Nanobody against a virulence protein: interface substitutions

Trp93 is the most distinctive residue of this site: a large, greasy ring on the target surface, with a second aromatic, Phe89, also in the contact area. The target is a virulence protein, and the sequence used may be only one domain of it. Around the two rings the site is mostly polar and charged, with Arg70 as a basic spot and Asp131, Asp159 and Asp216 as acidic ones.

The binder is a nanobody, which meets its target mainly through three loops, CDR1 to CDR3. Residues are numbered straight along each chain, not by an antibody scheme. The effect of each sequence change was inferred from the interface score of a structure prediction model; structures and outcomes alike were computed, not measured.

Target sequence: MKRWKTWLAGVLVLGLLGALLAWRPWSSVSLADATVVWPVAARAVPPPAGKDDVMAVIVSGDGGWADLDRRLGIALIDRGVPVLGINSFKYYWRGHDPRQTARELDALMTKHLDAWGKRRIWLIGFSFGADVLPTITDQLSARNRARITQMVLLSPSRDVTFEIELQGYMIEQGWFKERLKDALQWVNPIDHHDPLPPLLALHGQPPVVCYYGLDDAADSLCDQPGLPTWVAVHAKRGGHHFDEGYGPLAQQMLDELPASPDTAAQP

Starting nanobody sequence: QVQLQESGGGLVQAGGSLRLSCAASGSTSSIIYMGWYRQAPGKQRELVAVIAGDDSPYADSVKGRFTISRDNAKNTVYLQMDSLRPEDTAVYYCNAQSERRSRASYWGQGTQVTVSS

Computed backbone of the complex, before any changes:
């Protein structure tokens, strides 16, 4: 047999292996890789009686794990609530199927409930994160869905995507550049959805609390016709970021979190 | 109401380095992304790098050679370009984007980067 054919086969195999190694993980980021894991702070005050069995899951806005998301997370770990922070910018940099996201979230929540010895999930979304949560929650396992003591939607809108939308920013000057934007949208459109139908499909399980800033009302899911009466609504002073009052916001949220039925029933 | 001022472009030999700067001014409080795009002659404008909080995705062609960073106090984004190649020759544009709902987007005038072989 010719050594040249053996050498050529070896080159092709090495070429295929090289191509596989050149695949970059950021092109398909797992939910775990986009998750920030924050245990309770060393200086934490104890949470109120009946609220020490909760872990929070915070799904960030499309600005990533920053500003409101980070400060809210800090406020919660300082009050004895551990946090799983999902960085939506990192995760949704590429589009993801909500069913697959729900399977990954199920696994992450189960892992950290066990690791932290917690029994209940406090599911919180801000802005983009609030928009995706009803759809993802509808797809969670029955077991973990039953563990969600409350879903909190902070500044949700009336529109949701499952991918960060950057291409709409390439063209803003002149009609020629607008034509290029239109062509890109035509070829690779990002699907937009209404978050209200998946919220309705929850049928109040988990209970839902919706917070919005009064200056943000016109765009808010919390302040629109057809919002079901089982969604508790809190109108707050300020806009999309609640005038940066994240400590008071965290305290109000914790105050309104239901106490554990097991703790309340036990002497 | 946001203005972007770019600087730092120029001519450099292959293997060399340049550092681009983009200072944002005006109504900057709603900006959540800043980044760099480039357009080579006869090609479409392409993303180079974006920064949002602590995250900095890069185009595959520049990963490991370019670094984006942001000074939030100055509302300035930087692009450190190392190990430059002739293929990096392009006009580099700074971009800033506001929060998702308003979708306001702002562009600089561009700065020329030329990498000679």
């Amino acid at each position: 047999m010719k050594r040249w054919k053996t050498w050529l086969a070896g080159v092709l195999v090495l070429g295929l292996l090289g191509a596989l190694l050149a695949w970059r993980p950021w092109s398909s980021v797992s939910l775990a890789d986009a998750t920030v894991v924050w245990p309770v702070a060393a200086r934490a005050v104890p949470p109120p009686a009946g609220k020490d069995d909760v872990m929070a899951v915070i799904v960030s806005g499309d600005g990533g794990w920053a500003d409101l998301d980070r400060r809210l997370g800090i406020a919660l770990i300082d009050r004895g609530v551990p946090v799983l922070g999902i960085n939506s910018f990192k995760y949704y940099w590429r589009g993801h199927d909500p069913r697959q996201t729900a399977r990954e979230l199920d696994a992450l929540m189960t892992k950290h409930l066990d690791a932290w010895g917690k029994r209940r999930i406090w599911l919180i979304g801000f802005s983009f994160g609030a928009d995706v949560l009803p759809t993802i929650t509808d797809q969670l396992s029955a077991r973990n869905r039953a563990r969600i003591t409350q879903m909190v939607l902070l500044s949700p809108s009336r529109d949701v995507t499952f991918e960060i939308e950057l291409q709409g920013y390439m063209i803003e000057q002149g009609w020629f550049k607008e034509r290029l934007k239109d062509a890109l949208q035509w070829v690779n459109p990002i699907d937009h959805h209404d978050p209200l139908p998946p919220l309705l499909a929850l049928h109040g399980q988990p209970p839902v609390v919706c917070y919005y800033g009064l200056d943000d009302a016109a765009d808010s899911l919390c302040d629109q016709p057809g919002l079901p009466t089982w969604v508790a609504v809190h109108a707050k002073r300020g806009g999309h970021h609640f005038d940066e009052g994240y400590g008071p916001l965290a305290q109000q949220m914790l105050d309104e979190l239901p106490a554990s039925p097991d703790t309340a029933a036990q002497p | 109401q946001v203005q972007l001022q770019e600087s730092g472009g120029g001519l450099v030999q292959a293997g060399g380095s340049l550092r681009l700067s983009c200072a944002a001014s005006g109504s900057t409080s709603s900006i959540i992304y800043m980044g760099w795009y480039r357009q080579a002659p006869g090609k479409q404008r392409e993303l180079v790098a974006v920064i949002a909080g602590d995250d900095s995705p890069y185009a595959d062609s520049v990963k490991g050679r370019f670094t984006i960073s942001r000074d939030n106090a100055k509302n300035t984004v930087y692009l450190q370009m190392d190990s430059l190649r002739p293929e990096d020759t392009a006009v580099y544009y700074c971009n800033a984007q506001s929060e998702r709902r308003s979708r306001a987007s702002y562009w600089g005038q561009g700065t020329q980067v030329t990498v000679s072989s």

In the starting model, CDR1 and CDR2 covered the aromatic patch, while Asp54 of the binder formed a salt bridge with target Arg70. In CDR3, binder Arg100 and Arg101 paired with the target's acidic residues. This was the first working design, and each variant below was compared with the working design of its moment.

1. With glycine in place of Gln97 in CDR3, binding was predicted to come out far weaker than for the working design, which stayed unchanged. Gln97 had made only marginal contact with target Glu165 and Leu166. The model gave no reliable placement for the variant, so no new contacts could be read. Glycine has no side chain to reach the target, which may have contributed, but such slight contacts do not explain so large a drop.

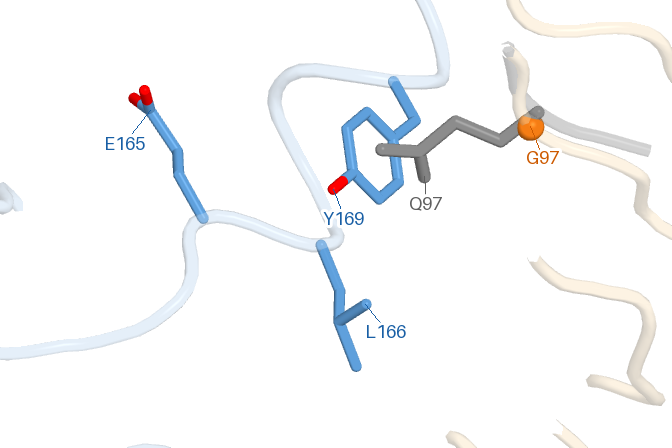
Close-up of glycine in place of Gln97, with the old side chain in gray, the new residue in orange and target residues Glu165, Leu166 and Tyr169 in blue. Each close-up shows one of several predicted models, with close polar atoms joined by dashes; the text goes by what most predictions agree on, which may be fewer bonds.

2. After a substitution of threonine for Tyr106, late in CDR3, the binder was predicted to hold on to the target more loosely than the working design did, and the change was dropped. Neither side chain had a steady contact with the target. The losses were elsewhere: binder Tyr33 no longer touched Asp62 or hydrogen-bonded to its backbone, and binder Arg101 lost its hydrogen bond to His240. The effect was therefore probably indirect, perhaps because threonine lacks the bulk of tyrosine.

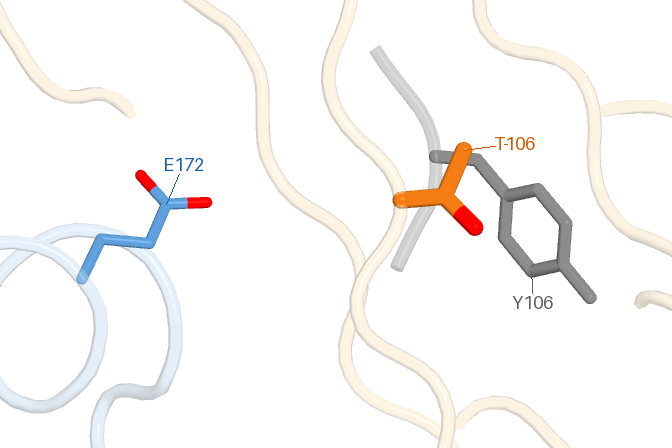
Close-up of threonine in place of Tyr106, with target residue Glu172.

3. With asparagine in place of Asp55 installed in CDR2, the binder was predicted to prove inferior to the working design, so Asp55 was kept. Asp55 had hydrogen-bonded to target Asn87 and packed against Phe89. Asparagine kept only the Phe89 contact, and the neighboring binder residue Asp54 lost its salt bridge with Arg70. Asparagine is close to aspartate in size but carries no charge, so the missing negative charge is a likely part of the cause.

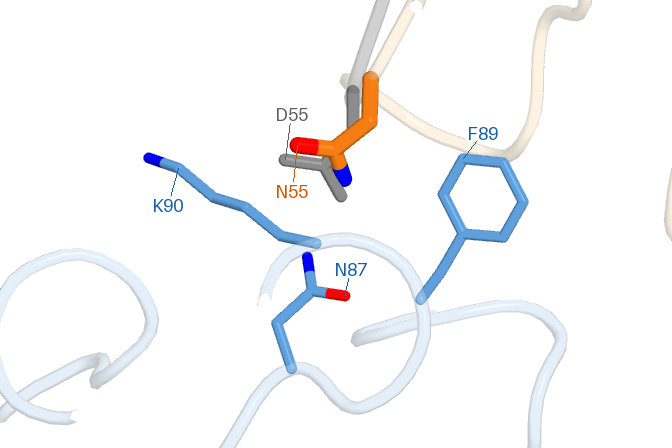
Close-up of asparagine in place of Asp55, with target residues Asn87, Phe89 and Lys90.

4. Following a substitution of asparagine for Gln97, the target was predicted to be bound far worse than by the working design, which again stood. The variant had no trustworthy pose, so only the old, marginal contacts with Glu165 and Leu166 could be described. Asparagine keeps glutamine's amide group but is shorter. Together with the glycine variant, this suggests that the length of glutamine matters here, though the contacts do not show why it matters so much.

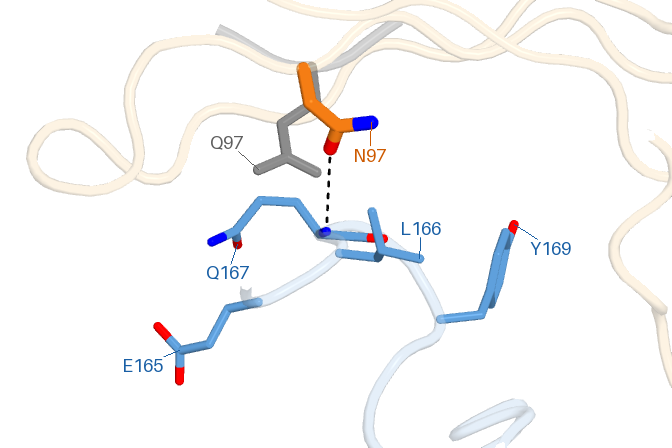
Close-up of asparagine in place of Gln97, with target residues Glu165, Leu166, Gln167 and Tyr169.

5. With tyrosine in place of Ser105 in CDR3, binding was predicted to come out weaker than for the working design, and serine was retained. Ser105 had no steady contact with the target, whereas Tyr105 packed against Glu165 and Gln167 and hydrogen-bonded to Glu165. Binder Gln97 also gained a hydrogen bond to the backbone of Glu165. In exchange, binder Ile32 lost its contact with Gly63, and Arg101 lost its hydrogen bond to the backbone of Ser155. The bulk of tyrosine may have disturbed the neighboring contacts.

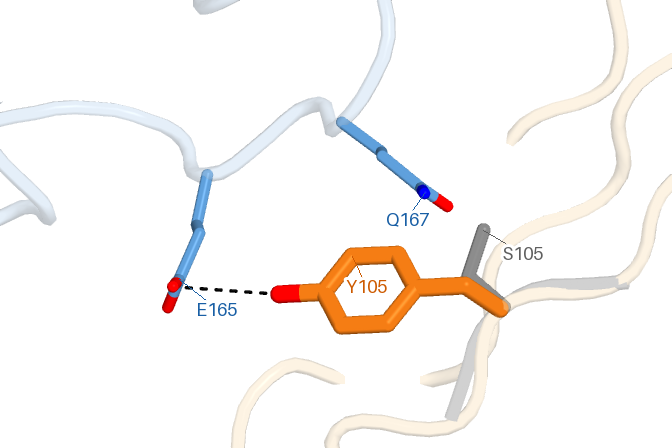
Close-up of tyrosine in place of Ser105, with the old binder laid onto the new pose and target residues Glu165 and Gln167 shown.

6. After a substitution of glycine for Asp55, the binder was predicted to hold on to the target more loosely than the working design did, and it was not carried forward. Glycine kept only a faint contact with Phe89, and the binder settled in a shifted pose. Binder Asp54 now hydrogen-bonded to Asn87 but gave up its salt bridge with Arg70. As with asparagine, the negative charge at position 55 was gone, and here the side chain had gone too.

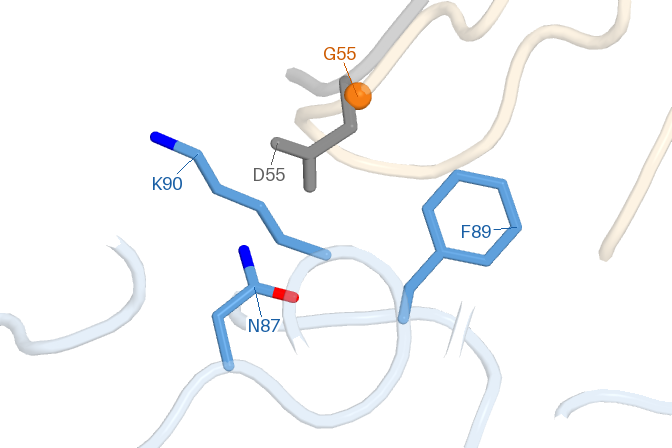
Close-up of glycine in place of Asp55, with target residues Asn87, Phe89 and Lys90.

7. With leucine in place of Arg100 installed in CDR3, the binder was predicted to prove inferior to the working design, and the arginine stayed. Arg100 had formed salt bridges with target Asp131 and Asp159, along with a hydrogen bond to the backbone of Asp159. The variant's pose was too uncertain to give replacement contacts. Leucine is uncharged and cannot form those salt bridges, which probably accounts for at least part of the loss.

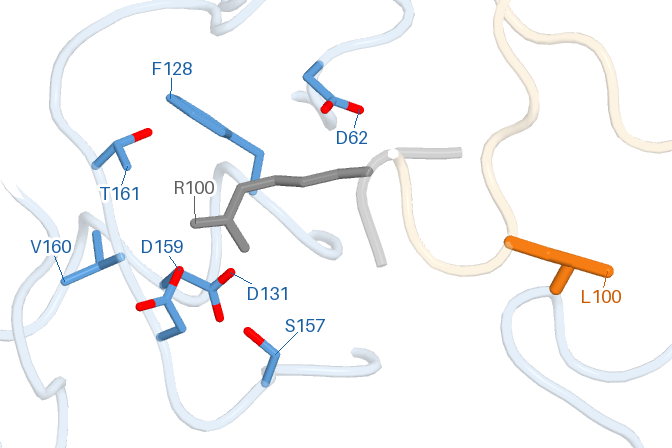
Close-up of leucine in place of Arg100, with the variant laid onto the earlier design's pose and target residues Asp62, Phe128, Asp131, Ser157, Asp159, Val160 and Thr161 shown.

8. Following a substitution of phenylalanine for Tyr33 in CDR1, the target was predicted to be bound better than by the working design, and Phe33 was carried forward. The hydrogen bond from Tyr33 to the backbone of Asp62 was lost, as was packing on Ile164. Phe33 still packed against Asp62, Phe89 and Leu166, and added Gly63. Losing the polar hydroxyl may suit a position packed against Phe89 and Leu166, although the contact changes alone do not settle it.

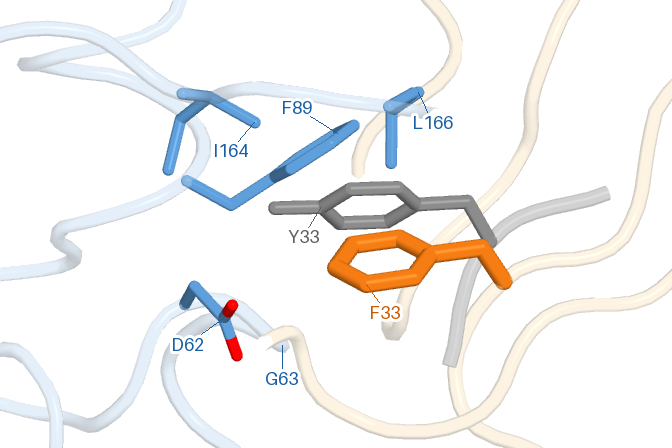
Close-up of phenylalanine in place of Tyr33, with target residues Asp62, Gly63, Phe89, Ile164 and Leu166.

9. With tyrosine in place of Ser105, now alongside Phe33, binding was predicted to come out far weaker than for the working design, so Ser105 remained. Both side chains packed on Gln167, but the pose shifted. Binder Glu99 lost its hydrogen bond to His240, and Phe33 exchanged its contact with Gly63 for one with Ile164. As before, tyrosine's size is the likeliest problem, since its own contact with the target was not lost.

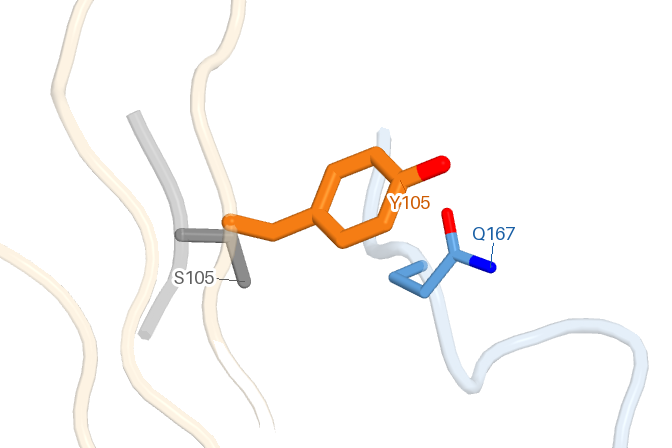
Close-up of tyrosine in place of Ser105 in the design carrying Phe33, with target residue Gln167.

10. After a substitution of asparagine for Ala52 in CDR2, the binder was predicted to hold on to the target far more loosely than the working design did, and alanine was kept. Ala52 had packed on Phe89. Asn52 did too, and added packing on Gly63 and a hydrogen bond to its backbone. Yet binder Ile32 and Phe33 both lost contact with Gly63, and Asp54 lost its salt bridge with Arg70. The larger, polar side chain may have displaced more than it contributed.

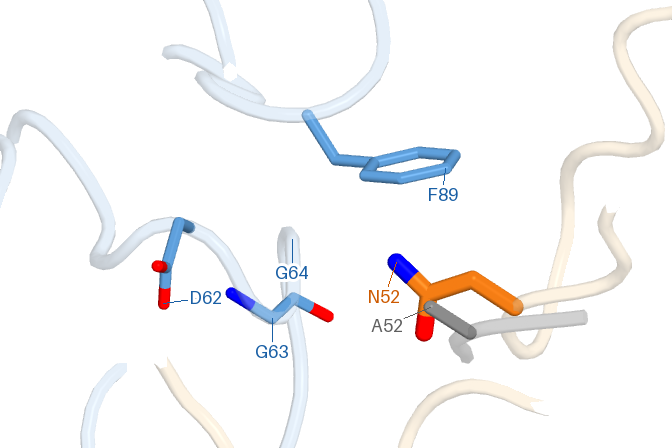
Close-up of asparagine in place of Ala52, with target residues Asp62, Gly63, Gly64 and Phe89.

11. With aspartate in place of Ile32 installed in CDR1, the binder was predicted to prove inferior to the working design, and the isoleucine stayed. Ile32 had packed on Gly63; Asp32 only grazed Gly63 and His241. The pose shifted, costing binder Arg101 its packing on His240 and Ser105 its contact with Gln167. Exchanging a greasy side chain for a charged one probably weakened the packing.

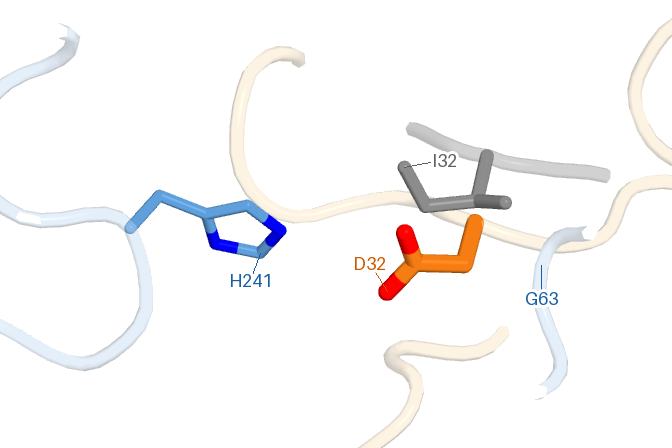
Close-up of aspartate in place of Ile32, with target residues Gly63 and His241.

12. Following a substitution of histidine for Pro57 in CDR2, the target was predicted to be bound better than by the working design, and His57 joined Phe33 in it. Both proline and histidine packed against Phe89 and Trp93, and the only listed change elsewhere was a lost contact between binder Ser105 and Gln167. The contacts therefore do not explain the gain, though histidine's aromatic ring may be a better partner for two aromatic residues.

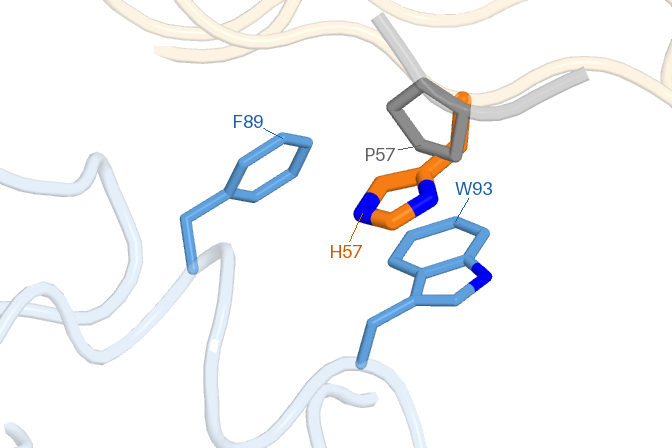
Close-up of histidine in place of Pro57, with target residues Phe89 and Trp93.

13. With aspartate in place of Glu99 in CDR3, binding was predicted to come out about equal to the working design, which was left as it was. Both side chains packed on His240. The backbone of binder Arg103 gained a hydrogen bond to Gln167, while Arg101 lost its hydrogen bond to the backbone of Pro156 and its packing on Ser157. Aspartate is shorter but has the same charge, which may be why little changed overall.

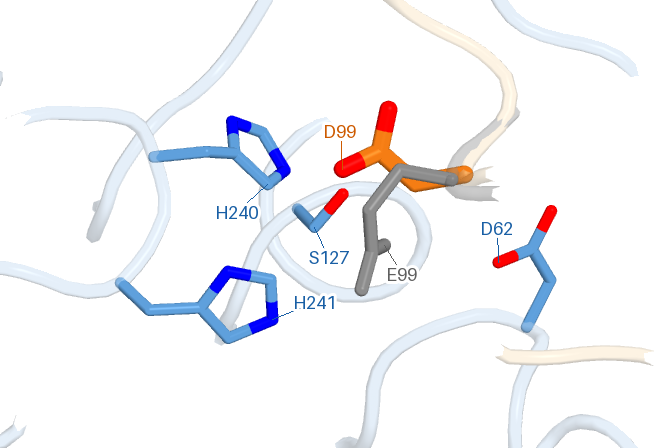
Close-up of aspartate in place of Glu99, with target residues Asp62, Ser127, His240 and His241.

14. After a substitution of alanine for Gly53 in CDR2, the binder was predicted to hold on to the target about as tightly as the working design did, and glycine was kept. Gly53 had only brushed Gly63 and Ala66; Ala53 packed on Ala66 and formed a backbone-to-backbone hydrogen bond with Gly63. Against that, binder Arg100 lost its salt bridge with Asp159, and Arg101 its packing on Asp219. These gains and losses may have roughly canceled.

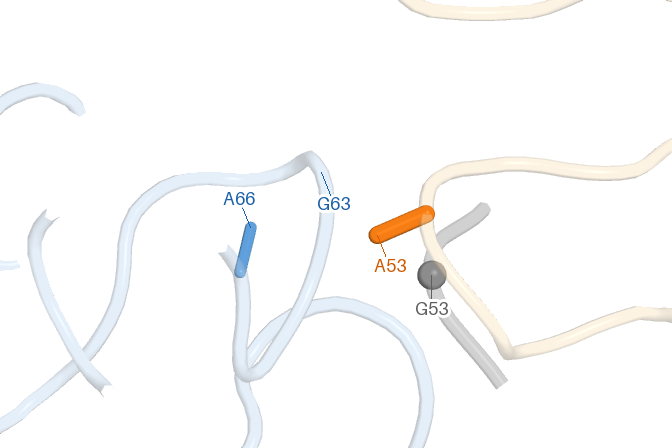
Close-up of alanine in place of Gly53, with target residues Gly63 and Ala66.

15. With threonine in place of Ser105 installed, the binder was predicted to prove equivalent to the working design, and serine was retained. Threonine packed on Gln167, which serine had only grazed, but binder Arg101 lost its packing on His240. Threonine is only slightly larger than serine, which may be why it was tolerated where tyrosine was not.

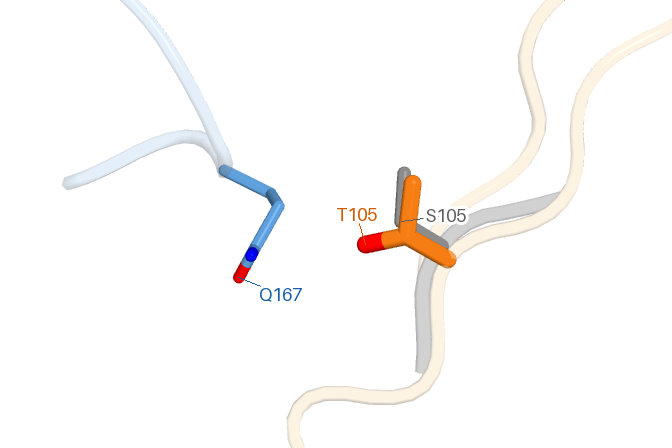
Close-up of threonine in place of Ser105, with target residue Gln167.

The overall best was therefore the starting nanobody with phenylalanine in place of Tyr33 and histidine in place of Pro57. It was predicted to bind far better than the start, with moderate confidence in the modelled interface.

Final nanobody sequence: QVQLQESGGGLVQAGGSLRLSCAASGSTSSIIFMGWYRQAPGKQRELVAVIAGDDSHYADSVKGRFTISRDNAKNTVYLQMDSLRPEDTAVYYCNAQSERRSRASYWGQGTQVTVSS

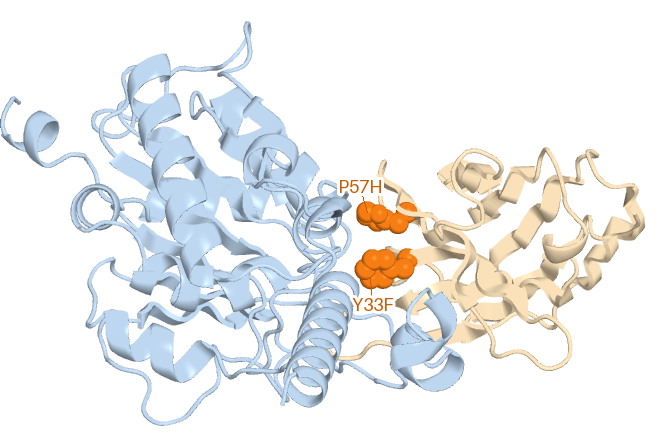
The whole final complex, with the target in pale blue, the binder in pale orange and the side chains that differ from the start as orange spheres.

What this target wants from a binder, as far as the predictions go, is aromatic and greasy contact on one side and well-placed charge on the other. They favor phenylalanine at binder position 33, against Phe89 and Leu166, and histidine at 57, against Phe89 and Trp93. Position 32 favors greasy isoleucine over aspartate, and position 52 favors small alanine over asparagine.

Among the charged positions, aspartate at 55 is favored over both asparagine and glycine, and it hydrogen-bonds to Asn87. Its neighbor Asp54 pairs with Arg70; that bridge was lost in several weaker variants, but position 54 was never changed itself. Arginine at 100 suits Asp131 and Asp159 better than leucine does. Arg101 pairs with Asp216, though it too was never varied. At 99, either acidic residue appears acceptable.

Elsewhere in CDR3, the predictions favor keeping glutamine at 97, tyrosine at 106 and a small residue at 105. The main things to avoid are shortening Gln97, placing tyrosine at 105, and removing charge where it meets an opposite charge. An added contact is also no guarantee: asparagine at 52 and the first tyrosine variant at 105 both gained hydrogen bonds to the target, yet were predicted to bind more weakly.